Stepwise replacements in a minibinder against nitrogen regulatory protein P-II

The target was nitrogen regulatory protein P-II from Methanobacteriales.

Target sequence: MKIHLQVFVETENLGKAVNALTDAGITGFYILEYRGISPQDWKGFTINEDPKSAIGLIKDYSTEAVLISSIVDEKKVDAIVELLREALKDERYTVLEVPIRRIIVNYAYQEKPEKKPKAWIIENEVPCFYCGEKAIQRIQIDRKTAKVWCTNCGAARYYLLKGEKPEG

Starting minibinder sequence: GKKIKLEDINPDELEKLSADELIKILKVFAKYAGKEEWADKVISEYESGESEKKSIIVGIMQLLILLNYEGQDEEKLQKELNEALANQ

Structure prediction before any mutation:
Amino acid sequence: MKIHLQVFVETENLGKAVNALTDAGITGFYILEYRGISPQDWKGFTINEDPKSAIGLIKDYSTEAVLISSIVDEKKVDAIVELLREALKDERYTVLEVPIRRIIVNYAYQEKPEKKPKAWIIENEVPCFYCGEKAIQRIQIDRKTAKVWCTNCGAARYYLLKGEKPEG
Amino acid sequence: GKKIKLEDINPDELEKLSADELIKILKVFAKYAGKEEWADKVISEYESGESEKKSIIVGIMQLLILLNYEGQDEEKLQKELNEALANQ
């Protein structure tokens, strides 16, 4: 079963949260920036100010925050949430685990298969940057991205490559 | 000594190099990525016979990918790479 994992963090903690999710093997996510007022910060008082003053007051009580959303396998959720908890232990955060009844993806626009640009798939046993264990590190490189994956800890990283790839 | 441009580094080109040349590249990239202790471990495993040349290549590609996104001074990195590959 798939879970819509929703992670709410203050904006300054986006890096910690994304790094933890990446270390947990999450390969894709959405980010939504927002301002929010948590239940702990809003005491339910009435705003009786003129509109300009009311806007200022609301902003004073709100916090700049980010929602990080990813769809994950239910079997991975506990491990992901544990890594988030460790990375954010001194920070404010909220995690929602929302079961997805069904996913329907429409591939109405289909990239025509072009001849593949030169791509490399290479792997071998190398000490992992994260877990430290000697294990197979898998690297896939194409025109736009590089993917690095550890077979021991499951950590995966995605990098957007700069503009053009050099000809070899 | 060989010269190799940063933009030309890929697994196919690295396969053409000797292990000694690959170790030199690994050390330069590790210095810029702050991964010297990690690189020493990779080298030690190769020199002890516990790993093969391909492990050094995979290590170089991992470092290159990290450096590519961190905004390194590419001219300085290229210069140090060229100096390291020039023979003693």

All structures and binding effects described here were predicted by computation, and none was measured.

The first mutant combined E7L and M61D, and it ranked far lower than the starting design, which remained the current lead. The binder's loop residue Glu7 had made no lasting target contact, while Met61, in helix 4, had grazed the target's Ile139 and Ile141. The mutant could not be placed reliably on the target. A charged aspartate beside these isoleucines was plausibly unfavorable, but its effect could not be separated from that of E7L.

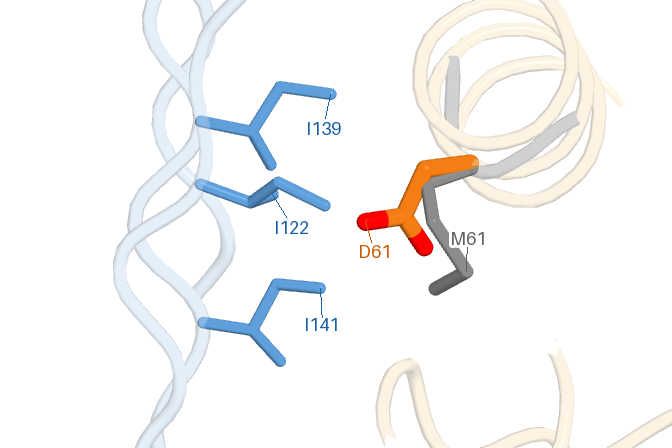
M61D laid onto the earlier design's pose, with the old side chain gray, the new one orange and target residues Ile122, Ile139 and Ile141 blue. Here and below, any dashes link polar atoms that lie close in one sampled model; the text goes by what most predictions agree on, which may be fewer bonds.

With K54H and S55L in helix 4, predicted binding was far weaker. Lys54 had rested against the target's Ile122 and Asn124, and Ser55 had hydrogen-bonded to Asn124 and the Glu125 backbone. No dependable binding geometry emerged. Leucine's greater bulk and lack of a hydroxyl may have spoiled this polar site, although the histidine could also have contributed.

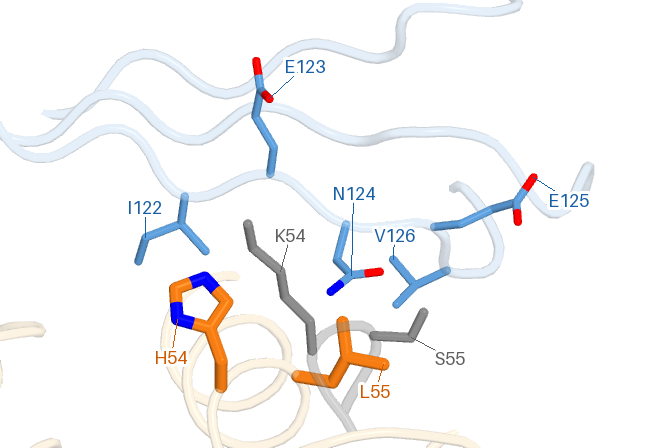
K54H and S55L beside target residues Ile122 through Val126.

The mutant carrying W38Y and I57V ranked lower. Trp38, in helix 3, had covered the target's Val126, Pro127 and Phe129 and hydrogen-bonded to the Pro127 backbone, whereas the binder's Ile57 had only brushed target Ile122. The mutant's placement was uncertain, but tyrosine may have been unable to match the indole's broad surface and hydrogen-bond geometry.

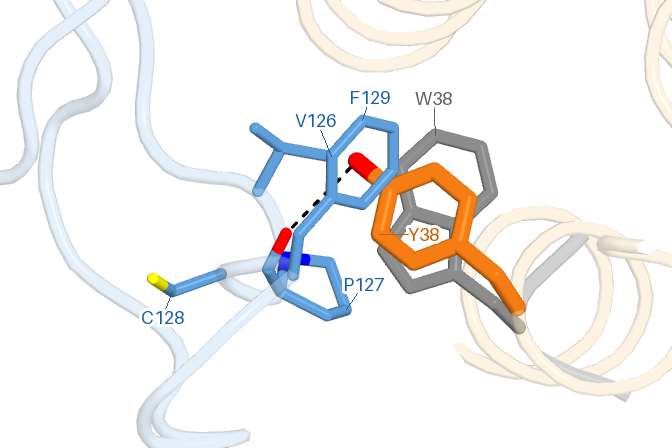
W38Y with target residues Val126, Pro127, Cys128 and Phe129.

Predicted affinity was lower for I65T with Y69R, both in helix 4. Ile65 had occupied a hydrophobic patch formed by the target's Ile141, Ala146, Val148 and Tyr159, the last of which also met the binder's Tyr69. The more polar pair probably suited this surface less well, although no reliable complex was obtained to confirm it.

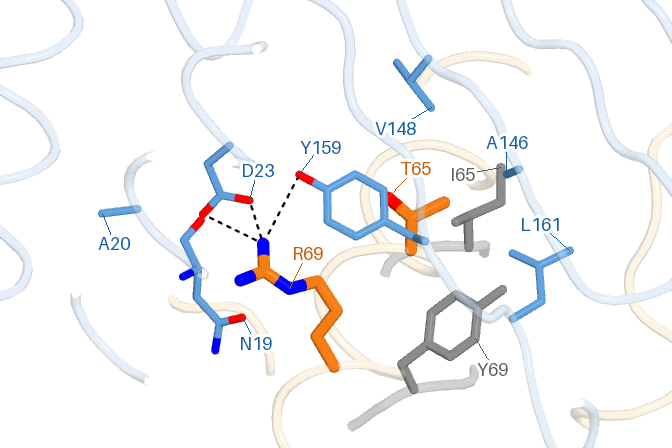
I65T and Y69R with target residues including Ala146, Val148, Tyr159 and Leu161.

When L64Y and N68R were introduced in helix 4, the modelled interface improved. Leu64 had lacked a stable target contact, but Tyr64 lay against the target's Ile141, as the binder's Met61 now did too. Asn68 had only skimmed target Leu161 and Lys162. Arg68 rested on Leu161, hydrogen-bonded to the backbones of target Arg143 and Lys162, and formed a salt bridge with Glu164; its own backbone also bonded to that of Lys162. Either replacement could have supplied the gain, and both were carried forward in the current lead.

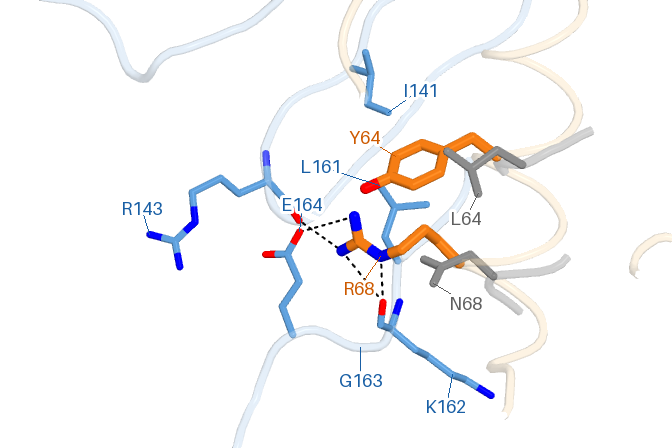
L64Y and N68R with target residues Ile141, Arg143 and Leu161 through Glu164.

The G59F mutant was expected to be a weaker binder than the current lead. Gly59, in helix 4, had scarcely reached the target's Val126, whereas phenylalanine engaged Val126 and Phe129. In the binder's helix 3, Lys35 gained contact with Phe129 and Glu45 a salt bridge to target Lys134. However, Trp38 lost its Val126 contact and its hydrogen bond to target Pro127, and Lys41 lost its Pro127 packing. The added ring seemed to displace more valuable interactions than it created.

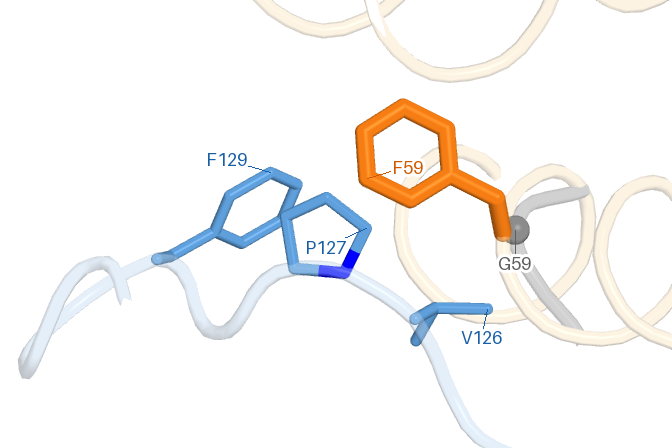
G59F beside target residues Val126, Pro127 and Phe129.

V42L, in helix 3, left predicted affinity essentially unchanged and was not kept. Valine had sat against the target's Pro127, while leucine made only glancing contact with Val126 and Pro127, suggesting that close packing here contributed little.

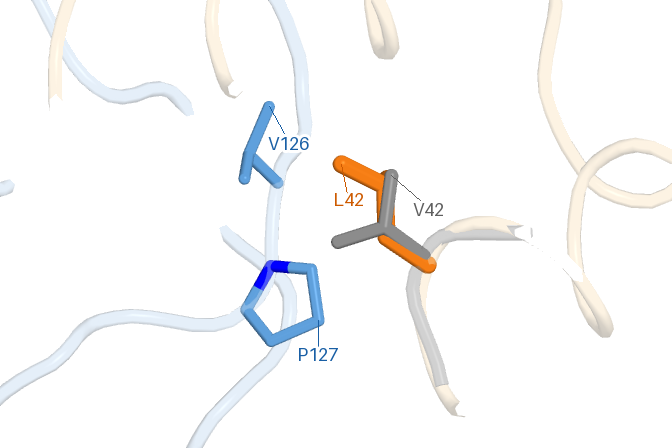
V42L near target Val126 and Pro127, with the old binder laid onto the new pose.

The modelled interface deteriorated with R68Q. Glutamine only brushed the target's Leu161 and Lys162, giving up the hydrogen bonds to the Arg143 and Lys162 backbones and the Glu164 salt bridge. This single replacement showed that Arg68 mattered in the model, probably through its reach and its charged, hydrogen-donating guanidinium group.

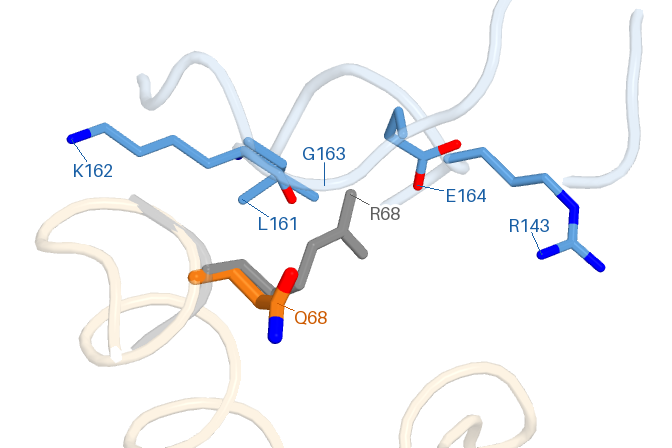
R68Q with target residues Arg143 and Leu161 through Glu164.

Combining W38F and I65L gave far lower predicted affinity. In the current lead, Trp38 had contacted the target's Val126 and Phe129 and bonded to the Pro127 backbone, while Ile65 had fitted against target Ile141, Ala146 and Tyr159. Phenylalanine cannot donate that hydrogen bond, and leucine branches differently from isoleucine. Either difference might have been responsible, but the mutant's binding geometry was too uncertain to tell.

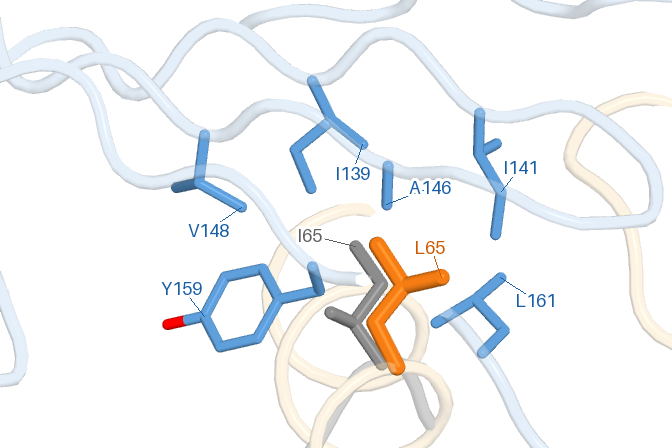
I65L laid onto the earlier design's pose, among target residues including Ile141, Ala146, Val148 and Tyr159.

The mutant with K41R and Y69S ranked higher and became the current lead. In helix 3, Arg41 kept the lysine's contact with the target's Pro127 and hydrogen-bonded to the Gly132 backbone, a bond that Lys41 had made in the starting design but not in the preceding lead. Ser69 still touched target Tyr159, so that contact did not require a ring. The recovered bond was a possible explanation, although neither replacement was tested alone.

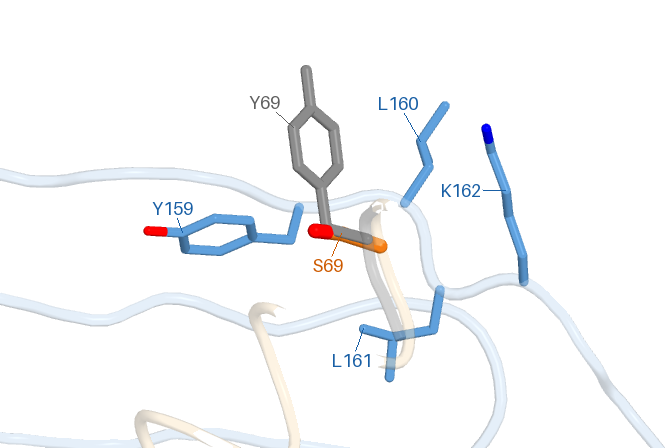
Y69S beside target residues Tyr159, Leu160, Leu161 and Lys162.

Predicted binding was stronger with Q62M, in helix 4, and the replacement was carried forward. Gln62 had lain against the target's Phe129, Gln137, Ile139 and Val148; methionine exchanged Val148 for Val126 and retained the rest. The binder's Trp38 also regained packing with target Pro127, and Ile65 with Val148. A flexible nonpolar side chain probably suited this largely hydrophobic strand surface better than an amide, which is costly to bury without a hydrogen-bond partner.

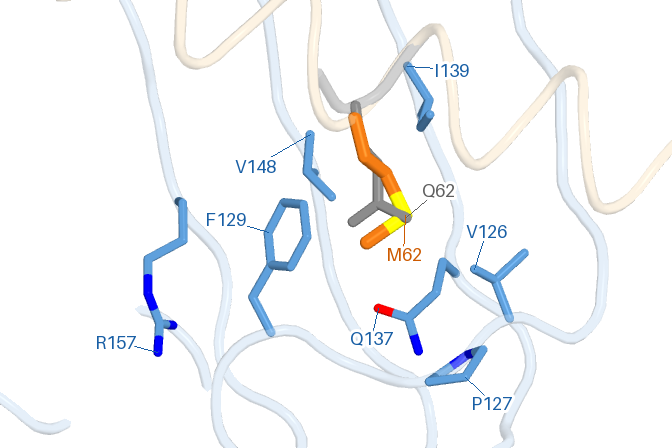
Q62M among target residues including Val126, Phe129, Gln137, Ile139 and Val148.

P11L together with R68W was expected to give a far weaker binder. Pro11, in helix 1, had touched the target's Trp120 and Ile122, but leucine kept only Ile122, and the binder's Asn10 and Asp12 lost their interactions with Trp120. Trp68 lay against target Leu161 and Lys162 and bonded to the Lys162 backbone, yet lacked the Arg143 bond and the backbone pairing with Lys162. The binder's Met61 also lost its packing with Ile141. With losses at both sites, neither replacement could be singled out.

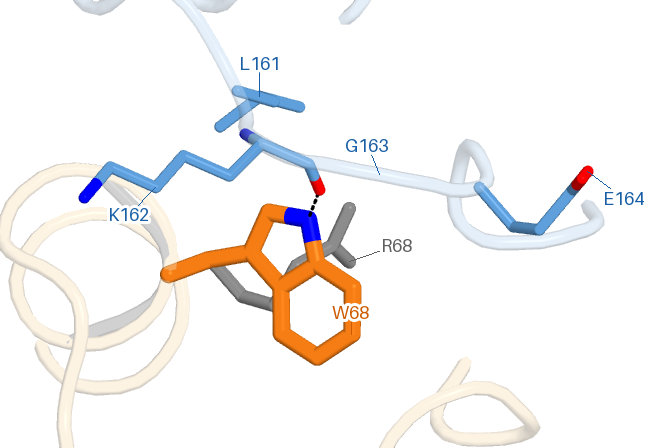
R68W near target Leu161 through Glu164, with the old binder laid onto the new pose.

On its own, R68F ranked lower than the current lead. Phenylalanine made only marginal contact with the target's Lys162, losing the arginine's hydrogen bonds and its packing with Leu161. As with glutamine, the result suggested that this target loop preferred a long side chain able to donate hydrogen bonds to its backbone.

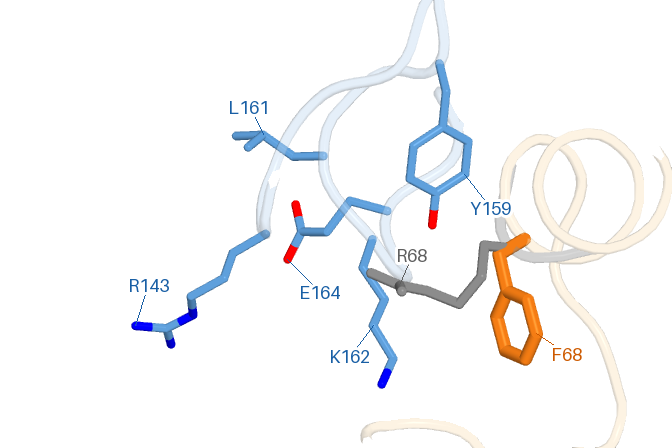
R68F with target residues Arg143, Tyr159, Leu161, Lys162 and Glu164.

For E45M, in helix 3, predicted binding was about the same, and the current lead was retained. Methionine preserved the glutamate's contact with the target's Lys134 and added one with Pro127, while the binder's Ser55 lost its hydrogen bond to target Asn124. The gain and loss may have offset each other.

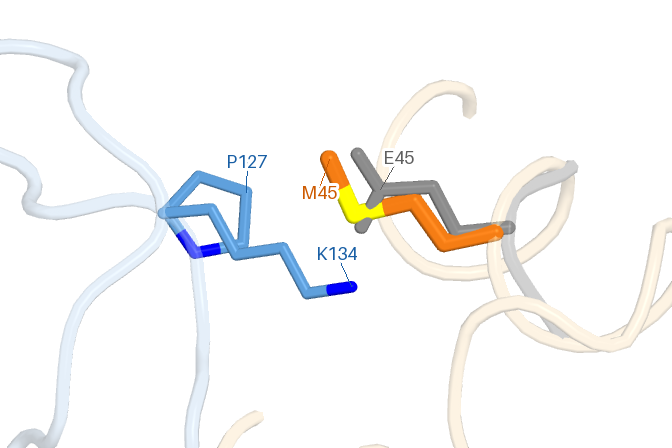
E45M beside target residues Pro127 and Lys134.

With G59F and L63F in helix 4, the modelled interface deteriorated. Phe59 reached the target's Val126, Pro127 and Phe129, and Phe63 met Phe129 as leucine had. The binder's Trp38 gained contact with target Cys128 but lost its Val126 contact and Pro127 hydrogen bond, and the binder's Glu50 lost its backbone bond to target Lys134. Trp38 had suffered the same losses with G59F alone, again suggesting crowding by Phe59.

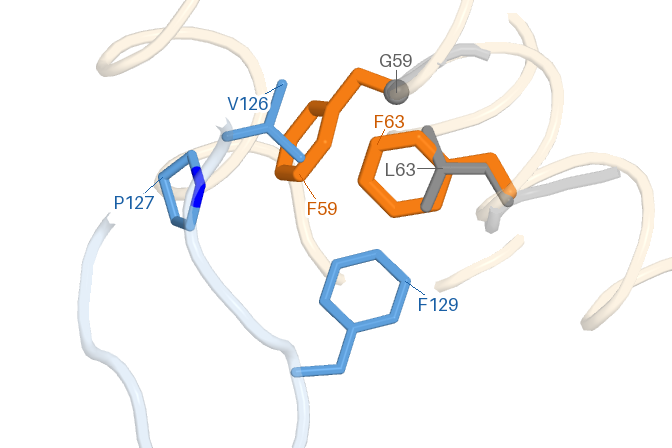
G59F and L63F with target residues Val126, Pro127 and Phe129.

The best design overall was the lead obtained with Q62M, which also carried K41R, L64Y, N68R and Y69S. It ranked far higher than the starting design, and its interface was predicted with confidence.

Final sequence: GKKIKLEDINPDELEKLSADELIKILKVFAKYAGKEEWADRVISEYESGESEKKSIIVGIMMLYILLRSEGQDEEKLQKELNEALANQ

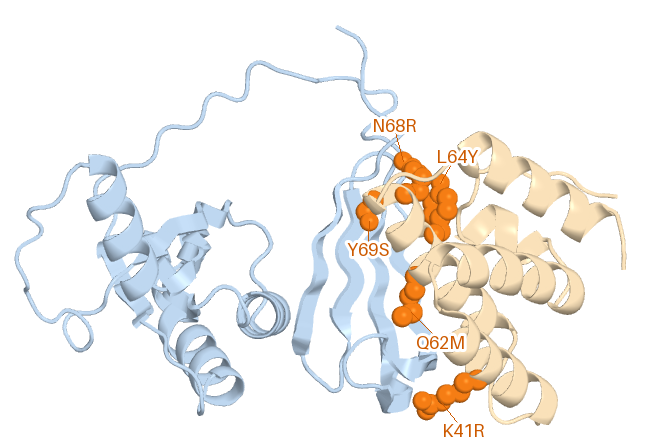
The final complex, with the target pale blue, the binder pale orange and the side chains changed by K41R, Q62M, L64Y, N68R and Y69S as orange spheres.

Overall, the predictions favored a binder that covered the target's hydrophobic strands with closely fitting side chains and hydrogen-bonded to the surrounding backbone. In helix 4, this meant nonpolar Val58, Met62 and Ile65 over the surface that included target Val126, Phe129, Ile139 and Ile141, with a long, cationic Arg68 reaching the Arg143 and Lys162 backbones. Met62 and Arg68 had the support of single replacements. Paired replacements suggested keeping a large aromatic donor at binder position 38, a small hydroxyl at 55, isoleucine at 65 and proline at 11, beside target Trp120. The binder's Tyr64, Arg41 and Ser69 were favored only within pairs, and positions 42 and 45 tolerated the replacements tried. The predictions argued against a bulky ring in place of Gly59 and against glutamine or aromatics at 68. Less certainly, they disfavored a negative charge at 61 and even conservative changes to Trp38 or Ile65.